Researcher: The target is a TNT domain-containing protein from Frankiaceae, possibly just one domain of it.

Its sequence: MLFRRMLMSLAAGGLFFATSATTAADAAELPRIQPFDQCSTADLQNDPRLGPAKLPFFGEVGEELDDYERTGKHSAAQFIGTWWDPSARPSPFLSIAGNWVFPPQNGYYLNDDGTPVRTVTTLRPGQQIDRFGLPRGSFLSPRGTDYDERSLPPSNLDDATDPGGCNYRIYQVAKEFQVFSGPIRPWFDQPGNGQQYQVVCALVPGSAASPLCNPSSGNLQVQYLLDNNYLVEIPVDNRTV

The starting minibinder, 65 residues long: MSSNEYSSQYFDLDFFIDKLEKIGVTEEQLLEYFQWLHEKGNPLAFSEEEMLELAKEFLEEVKKR

This is the structural model for those sequences.
């Protein structure tokens, strides 16, 4: 007569329903990312060069992507054929043969004499700037610059450590420093002409001795500015309006 | 060679490659090292110092071939 008790073990019913209720841990791992401000983990066409398959429609990143067309007026194949060099030095973050064809002269327009169109600009306490990338890079924009004005490839929206964040970071200036500043030319089939800030060792006192300064390029990582209290990272949210 | 002045989206790639070359990772090994590194974990989660230390491990494995 124990035969019916074994059938009533209900391991399938009770355990399935109980395990479904434990998704709260996933919510705790992504506290500042709202559902509609997320880049997908998966890339378009399973190609990391094309960036996240799904892009946010809402929030600050959604607003900056409002009119963004990742391959411009071209197919994905035409875009890759134009902007991807299969013989270039690979990136550790894409880990496929080749790399992007980046714009010459750090993307600046050129004067008639071949020099970059840029100025030295002082960033002052309270100014807010942003970046689609890790603080290991050297380039920033005024906060809220549209993505297509930055002349970035689609892969800059990928962040394997926090995919939902679209690789987007906001900083506030806490202590003044100087940068090169100028409009970036059209590139990657984007209109460009956003203001870019380039952090360089020569404009930040004492930074030339840092391992975060590249002595060949003169570029200084944004991380140096964070470590030395020139910048404070602030959360990406909608706390005001 | 696309040795341009514009940094990669994550860090100064050419500067990092110069450090890899000093350890003994050749230009021809870069792709294999980066693919091997992805098998170890997410490269975005490694520090630059950790990636350089892992490069030494990579080279030891290559020597065993």
């Amino acid at each position: 007569m124990l035969f019916r008790r074994m059938l009533m073990s209900l391991a399938a019913g009770g355990l399935f329903f109980a395990t479904s209720a434990t998704t709260a841990a996933d919510a705790a791992e992504l506290p500042r990312i709202q559902p509609f401000d997320q880049c997908s983990t998966a890339d378009l066409q399973n190609d990391p060069r094309l960036g996240p398959a799904k892009l946010p429609f809402f929030g600050e990143v959604g607003e900056e992507l409002d009119d963004y067309e990742r391959t411009g007026k071209h197919s994905a194949a035409q875009f890759i054929g134009t902007w991807w060099d299969p013989s270039a030095r690979p990136s550790p973050f894409l880990s496929i043969a080749g790399n992007w064809v980046f714009p010459p002269q750090n993307g600046y327009y050129l004067n008639d004499d071949g020099t970059p169109v840029r100025t030295v600009t002082t960033l002052r306490p309270g100014q807010q700037i942003d970046r689609f990338g890790l603080p290991r890079g050297s380039f920033l924009s005024p906060r809220g610059t549209d993505y297509d004005e930055r002349s970035l490839p689609p892969s800059n929206l990928d962040d394997a450590t926090d995919p939902g964040g679209c690789n987007y970071r906001i900083y506030q200036v806490a202590k003044e420093f100087q940068v090169f500043s100028g409009p970036i030319r059209p590139w990657f089939d984007q209109p460009g002409n956003g203001q870019q800030y380039q952090v360089v060792c020569a404009l930040v006192p004492g930074s030339a001795a840092s391992p975060l300064c590249n002595p060949s390029s003169g570029n200084l990582q944004v991380q140096y500015l964070l470590d030395n209290n020139y910048l404070v990272e602030i959360p990406v949210d909608n706390r005001t309006v | 060679m696309s040795s341009n002045e514009y940094s990669s989206q994550y860090f100064d790639l050419d500067f990092f490659i110069d450090k890899l070359e000093k350890i003994g990772v050749t230009e021809e090994q870069l792709l294999e090292y980066f693919q091997w590194l992805h098998e170890k974990g997410n490269p975005l989660a490694f520090s630059e110092e950790e990636m350089l230390e892992l490069a030494k491990e990579f080279l030891e494995e290559v020597k065993k071939r």

Where does it sit?

Modeller: Mostly against target loops: the stretch from Arg89 to Ala97, and patches around Phe102 and Asn214. All complexes here are modelled, and the outcomes drawn from them are predictions, not measurements.

Researcher: What happens with binder mutations p.Tyr6His, p.Phe15Ala and p.Phe34His?

Modeller: Tyr6 starts against target Phe102, Asn106 and Phe139, Phe15 against target Cys213 to Pro215, and Phe34 against target Pro90 to Pro92. The mutant scores below the start, which remains the current lead. It cannot be placed reliably, perhaps because too much hydrophobic surface is gone.

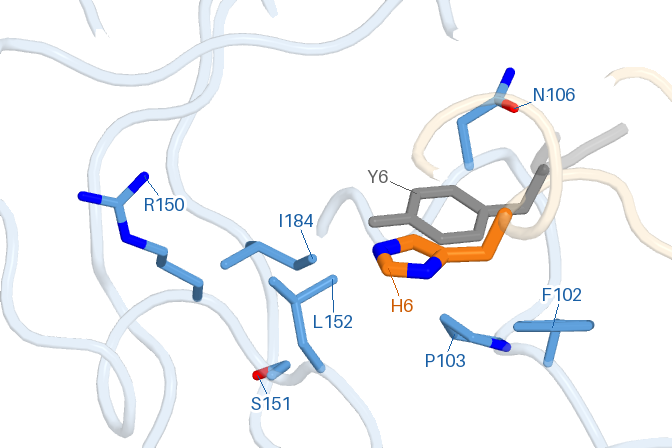
Binder p.Tyr6His, with the old side chain gray and the new orange, near target Phe102 and Asn106 in blue. Only one of the repeated predictions is pictured each time, with dashes for its possible hydrogen bonds; a bond that most other predictions lack is treated as absent in the text.

Researcher: And p.Ser3Lys, p.Phe11Pro and p.Phe34Tyr?

Modeller: Ser3 has no stable partner, Phe11 touches target Pro92, Phe93 and Arg136, and Phe34 covers target Pro90 to Pro92. The modelled interface improves, making this the current lead. In a shifted pose, Pro11's backbone hydrogen-bonds to target Asn214, while Tyr34 keeps its packing and bonds to target Pro90's backbone. These gains may outweigh Tyr6's lost contacts, though no mutation is isolated.

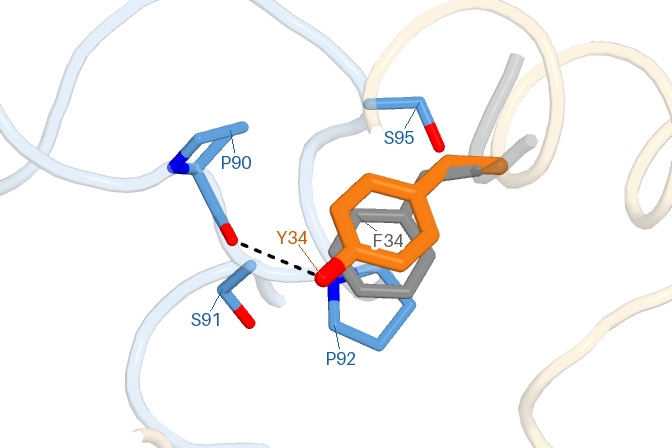
Binder p.Phe34Tyr beside target Pro90, Ser91, Pro92 and Ser95.

Researcher: What about p.Ser8His with p.Leu30Ala?

Modeller: Ser8 lacks a consistent contact, while Leu30, in helix 2, rests on target Pro90. This is expected to be a weaker binder than the current lead. His8 only grazes the target, and Ala30 is probably too short to cover the proline.

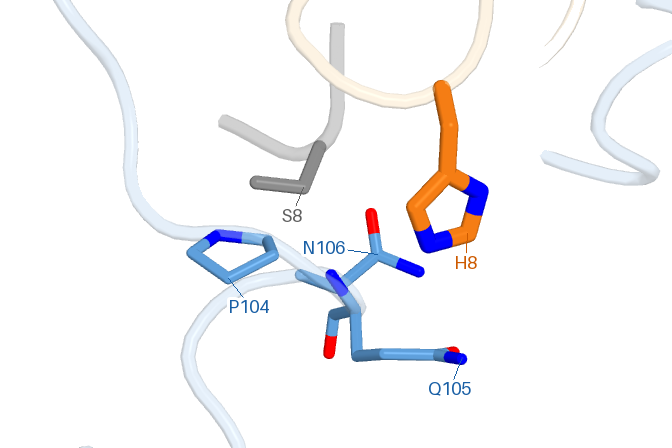
Binder p.Ser8His near target Gln105 and Asn106, with the old binder overlaid on the new pose.

Researcher: How do p.Asp12Ile, p.His38Tyr and p.Ala45Val fare?

Modeller: Asp12 hydrogen-bonds to target Asn214, and His38 to target Ser95 and Pro92's backbone; Ala45 has no regular partner. The modelled interface deteriorates sharply, with no dependable pose. Isoleucine's side chain cannot hydrogen-bond, which may contribute.

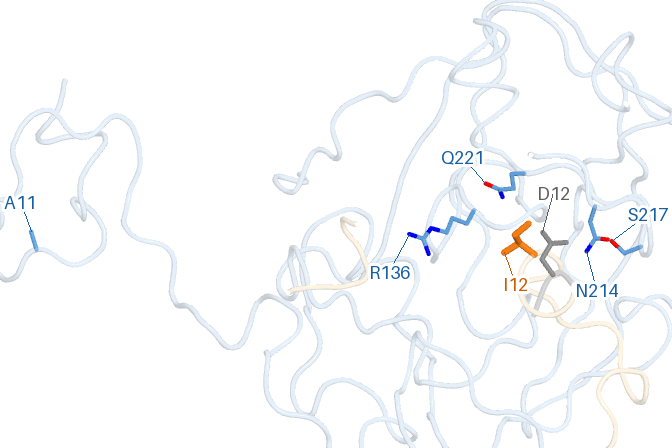
Binder p.Asp12Ile near target Asn214 and Ser217.

Researcher: And p.Asp12Trp, p.Glu27Gln and p.Pro43Met?

Modeller: Asp12 bonds to target Asn214, Glu27 forms a salt bridge with target Arg89, and Pro43 brushes target Pro92. The mutant scores far below the current lead. Its placement is uncertain, but removing two acids with polar partners is a plausible cause.

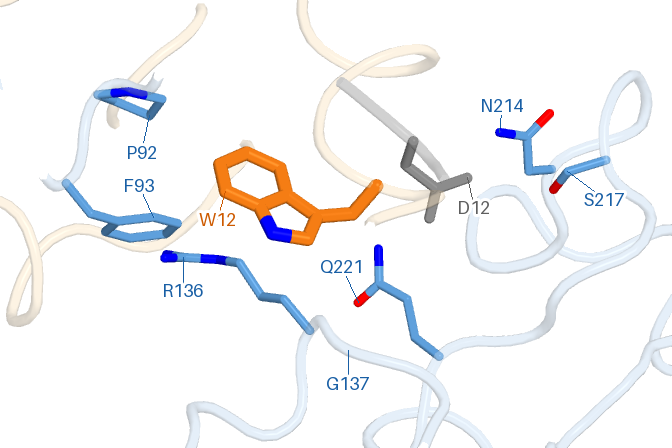
Binder p.Asp12Trp near target Arg136, Asn214 and Ser217.

Researcher: What follows from p.Glu21Leu, p.Tyr34Thr and p.Leu44Val?

Modeller: Glu21 pairs with target Arg89, Tyr34 lies along the target's Pro90 loop, and Leu44 meets target Phe93 and Ala160. A weaker binder is expected. Leu21 loses the salt bridge, Thr34 retains only target Pro92, and Val44 moves to target Leu134 and Thr161. Binder Asp18 picks up the arginine, apparently without making up for the lost ring and other contacts.

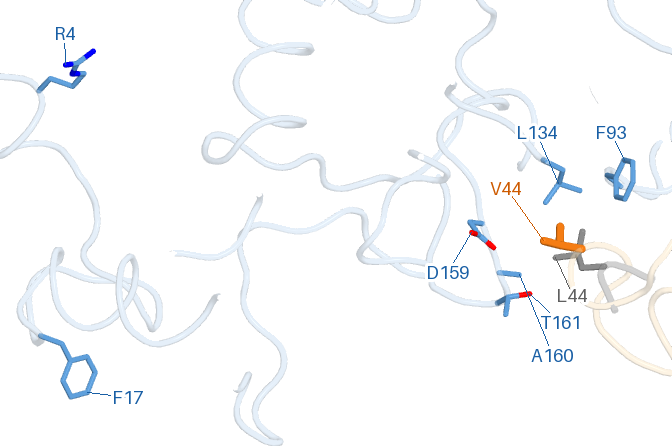
Binder p.Leu44Val among target Phe93, Leu134, Ala160 and Thr161.

Researcher: What about p.Leu13Phe with p.Glu48Tyr?

Modeller: Leu13, in helix 1, touches target Ser91; Glu48, in helix 3, skims target Arg136. The modelled interface deteriorates greatly. Both rings add contacts, Phe13 with target Pro92 and Tyr48 with target Phe93, but the pose shifts and Pro11 loses its bond to target Asn214. The bulk may displace the binder, though the contacts hardly explain so large a drop.

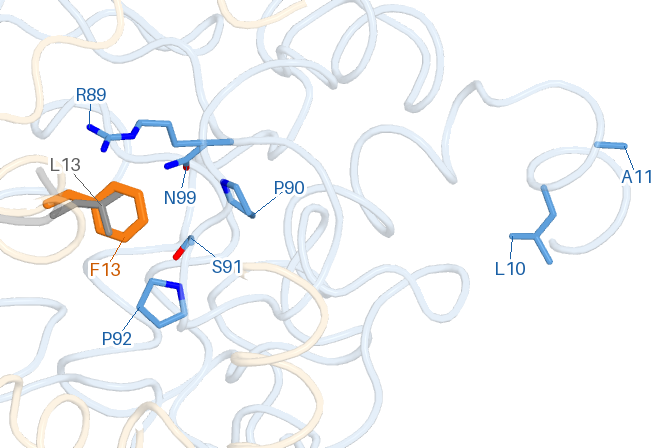
Binder p.Leu13Phe beside target Arg89, Ser91 and Pro92.

Researcher: And p.Leu13Ile, p.Phe16His and p.Leu31Phe?

Modeller: Leu13 meets target Ser91, Phe16 has no lasting contact, and Leu31 lies against target Ser95 to Ala97. This scores below the current lead. The new side chains make much the same contacts, but the binder moves, breaking the bonds from Pro11 to target Asn214 and Tyr34 to target Pro90, which may account for the loss.

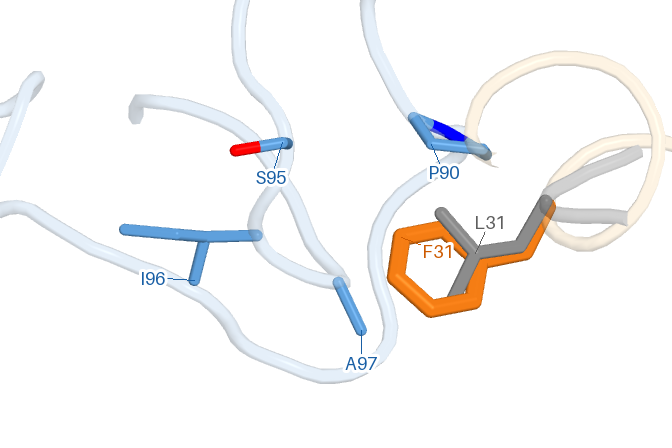
Binder p.Leu31Phe beside target Ser95, Ile96 and Ala97.

Researcher: How about p.Phe15Tyr with p.Tyr34Phe?

Modeller: Phe15 rests on target Asn214 and Pro215, and Tyr34 bonds to target Pro90's backbone. The mutant scores about level, so the current lead stays. Both rings keep their main packing, and Phe34's backbone bonds to target Ser95. The ring at 34 probably matters more than its hydroxyl.

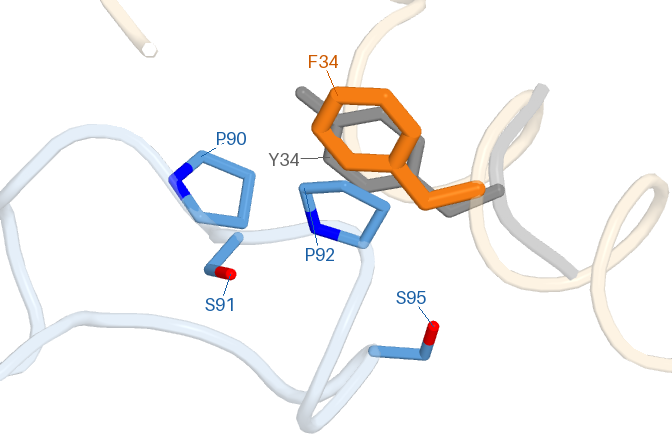
Binder p.Tyr34Phe against target Pro90, Pro92 and Ser95.

Researcher: What do p.Lys3Asp, p.Glu5Tyr and p.Gln9Trp do?

Modeller: Lys3 sits near the like-charged target Arg89, Glu5 grazes target Pro104 and Gln105, and Gln9 touches target Phe102. The modelled interface is about as good, and none is kept. Tyr5 reaches target Asn106 and Trp9 target Phe93, but hydrogen bonds lost from Pro11 and His38 may cancel those gains.

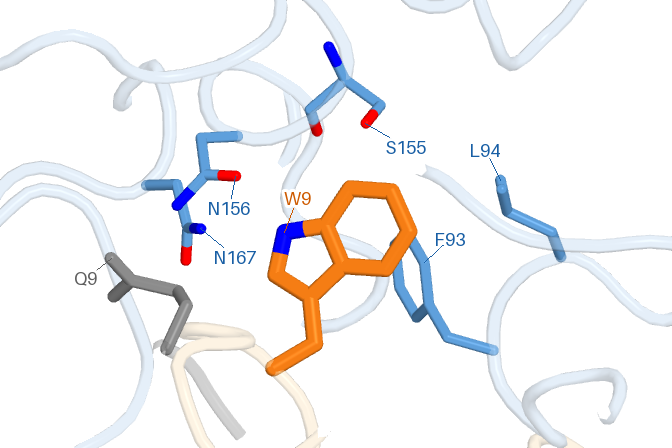
Binder p.Gln9Trp near target Phe93, with the old binder overlaid on the new pose.

Researcher: And p.Gln9Met with p.Leu44Met?

Modeller: Gln9 contacts target Phe102, and Leu44, in a loop, target Phe93 and Ala160. This is expected to be a stronger binder and becomes the current lead. Met9 keeps the same partner, while Met44 meets target Phe93, Leu134 and Asp159. Flexible, nonpolar methionine plausibly suits these hydrophobic patches, though either mutation could be responsible.

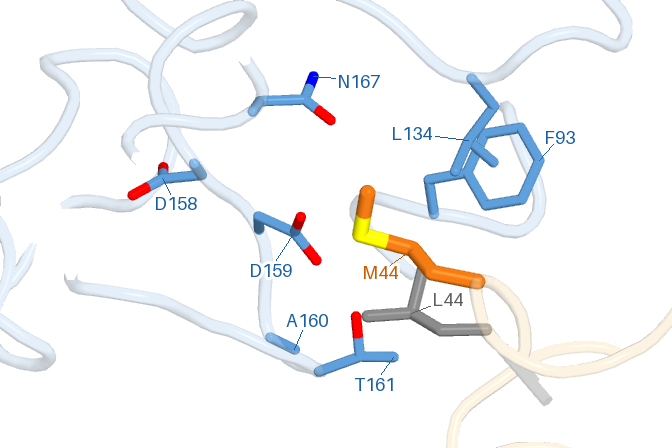
Binder p.Leu44Met among target Phe93, Leu134 and Asp159.

Researcher: What about p.Tyr6Ser, p.Pro11Ser and p.Pro43Val?

Modeller: Tyr6 now lacks a stable partner, Pro11 just reaches target Asn214 and Asn219, and Pro43 leans on target Phe93. The mutant scores above the current lead and replaces it. Ser11 bonds to target Asn214 through backbone and side chain, Val43 keeps the phenylalanine contact, and binder Ser8 gains bonds to target Asn106 and Asn219. That polar network likely helps.

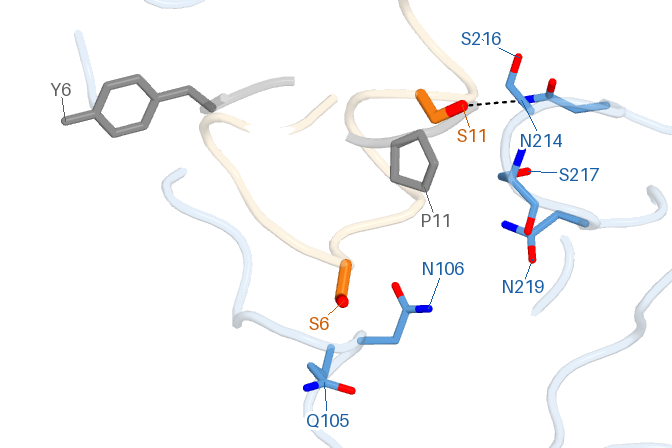
Binder p.Pro11Ser and p.Tyr6Ser with target Gln105, Asn106, Asn214 and Asn219.

Researcher: How do p.Ser6Gln, p.Phe15Trp and p.Met51Tyr fare?

Modeller: Ser6 brushes target Gln105, Phe15 covers target Asn214 and Pro215, and Met51 touches target Pro92. The modelled interface deteriorates. Trp15 adds target Cys213 and Tyr51 bonds to target Arg136, but Ser11 loses its side-chain bond to target Asn214. The larger rings may disturb the polar network.

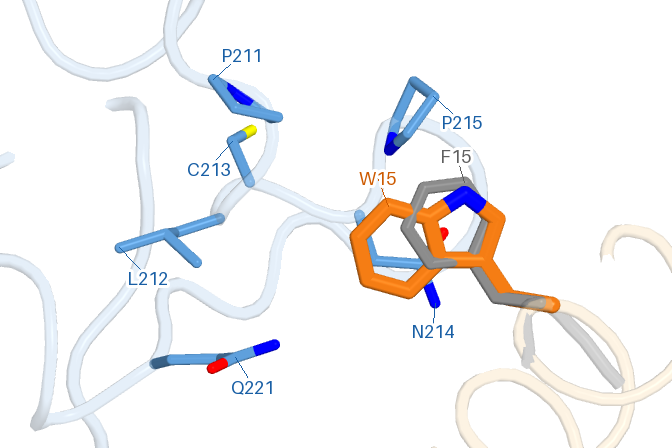
Binder p.Phe15Trp beside target Cys213, Asn214 and Pro215.

Researcher: And p.Phe15His, p.Leu31Phe and p.Val43Ser?

Modeller: Phe15 lies on target Asn214 and Pro215, Leu31 on target Ser95 to Ala97, and Val43 on target Phe93. The prediction is a weaker binder. His15 bonds to target Asn214 and Ser43 to target Pro92's backbone, but His38 loses its own bond there. Trading nonpolar packing for hydrogen bonds seems not to pay, and Phe31's bulk may contribute.

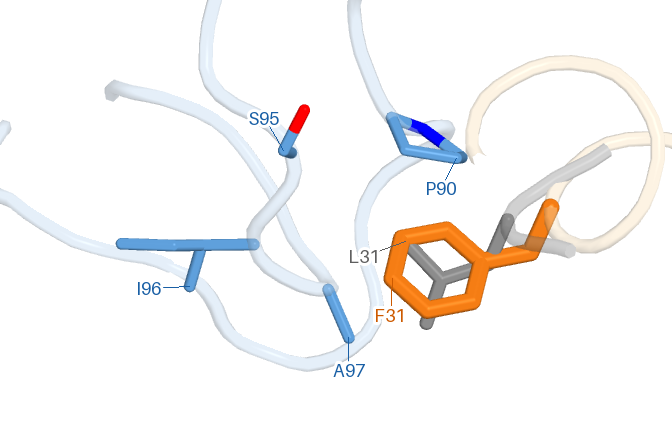
Binder p.Leu31Phe near target Pro90 and Ser95 to Ala97.

Researcher: What about p.Leu31Phe with p.Ala45Ile?

Modeller: Leu31 has those same partners, and Ala45 skims target Thr161. This scores below the current lead. Ile45 settles against that threonine and Phe31 adds target Pro90, but Tyr34 loses target Ser95, as it does in the previous mutant. A ring at 31 may crowd its helix neighbour.

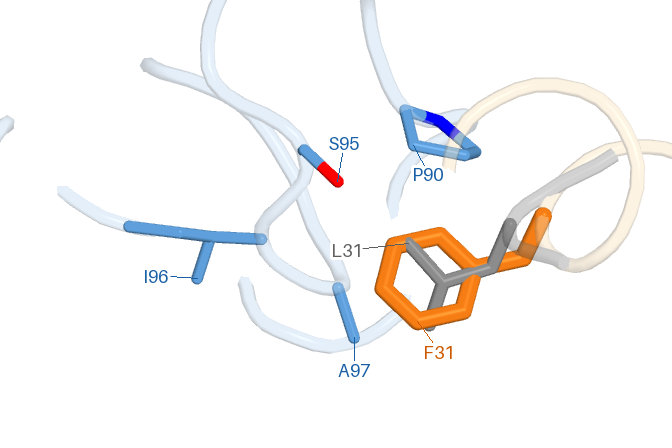
Binder p.Leu31Phe with target Pro90, Ser95 and Ile96.

Researcher: And p.His38Phe, p.Asn42Leu and p.Met51Gln?

Modeller: His38 bonds to target Pro92's backbone, Asn42 bonds to target Ala160 and Thr161, and Met51 rests against target Pro92. Here the modelled interface deteriorates. Phe38 and Leu42 cannot supply those bonds, and Gln51 swaps its packing for a bond to target Arg136. The reversed polarities probably fit these spots less well.

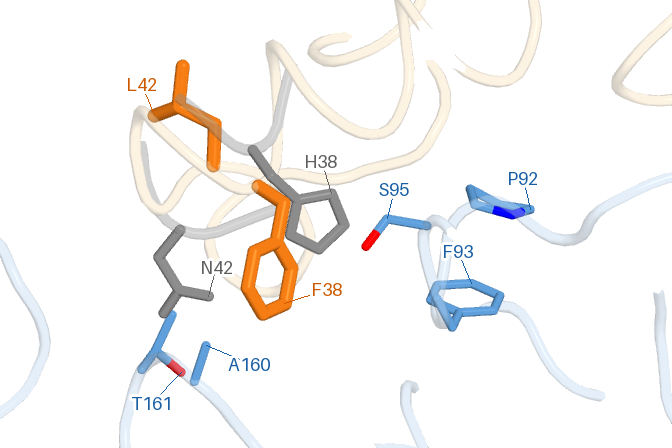
Binder p.Asn42Leu and p.His38Phe near target Pro92, Ser95, Ala160 and Thr161.

Researcher: What happens with p.Phe15Glu and p.Glu48Trp?

Modeller: Phe15 covers target Asn214 and Pro215, while Glu48 grazes target Arg136 and Gln221. The mutant is expected to be a weaker binder. Trp48 reaches target Phe93 and Arg136, and Glu15 bonds to the asparagine but leaves the proline. That lost cover, plus hydrogen bonds lost from Ser11 and Asp12, may outweigh the gains.

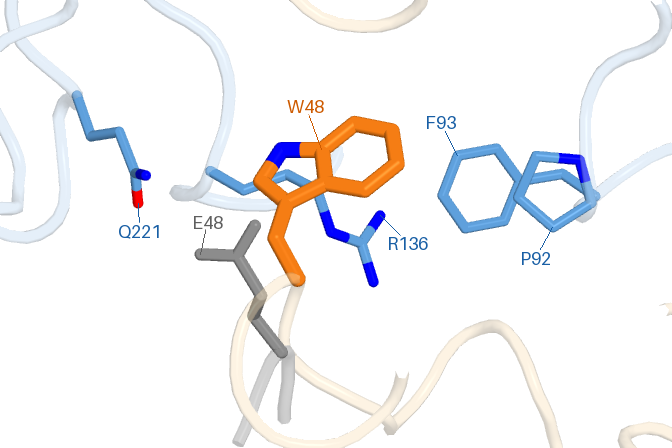
Binder p.Glu48Trp near target Phe93, Arg136 and Gln221.

Researcher: Which design is best overall?

Modeller: The one carrying p.Ser3Lys, p.Tyr6Ser, p.Gln9Met, p.Phe11Ser, p.Phe34Tyr, p.Pro43Val and p.Leu44Met. It scores far above the start, with a confidently predicted interface.

Its sequence: MSKNESSSMYSDLDFFIDKLEKIGVTEEQLLEYYQWLHEKGNVMAFSEEEMLELAKEFLEEVKKR

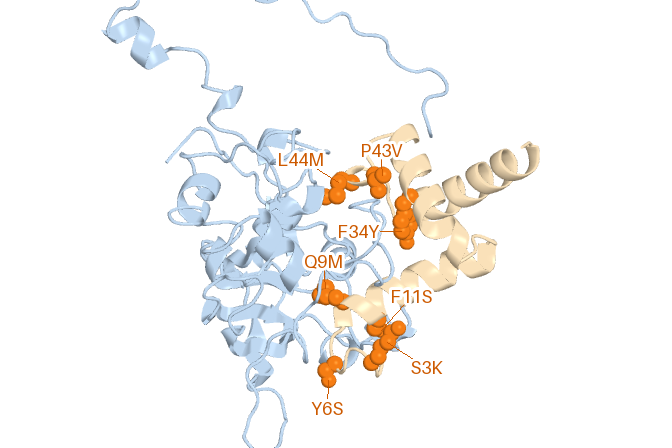
The whole final complex, target pale blue and binder pale orange, with side chains that differ from the start as orange spheres.

Researcher: What does this target want from a binder?

Modeller: The predictions favor nonpolar cover for the target's Pro90 to Ala97 loop: an aromatic ring at binder position 34, leucines at 30 and 31, valine at 43, and methionines at 44 and 51. Binder Met9 and Phe15 likewise cover target Phe102 and Pro215.

Around that packing, they favor small polar residues at binder positions 8, 11 and 12 for the target's asparagines, acids at 14, 21 and 27 for target Arg89, and hydrogen-bond donors at 38 and 42 for exposed target backbone.

They disfavor hydrophobic replacements for binder Asp12, removing the ring at 34, and adding rings at 31 or 48. Since the mutations come in groups, these are inferences, but extra bulk repeatedly gains local contacts while costing others nearby.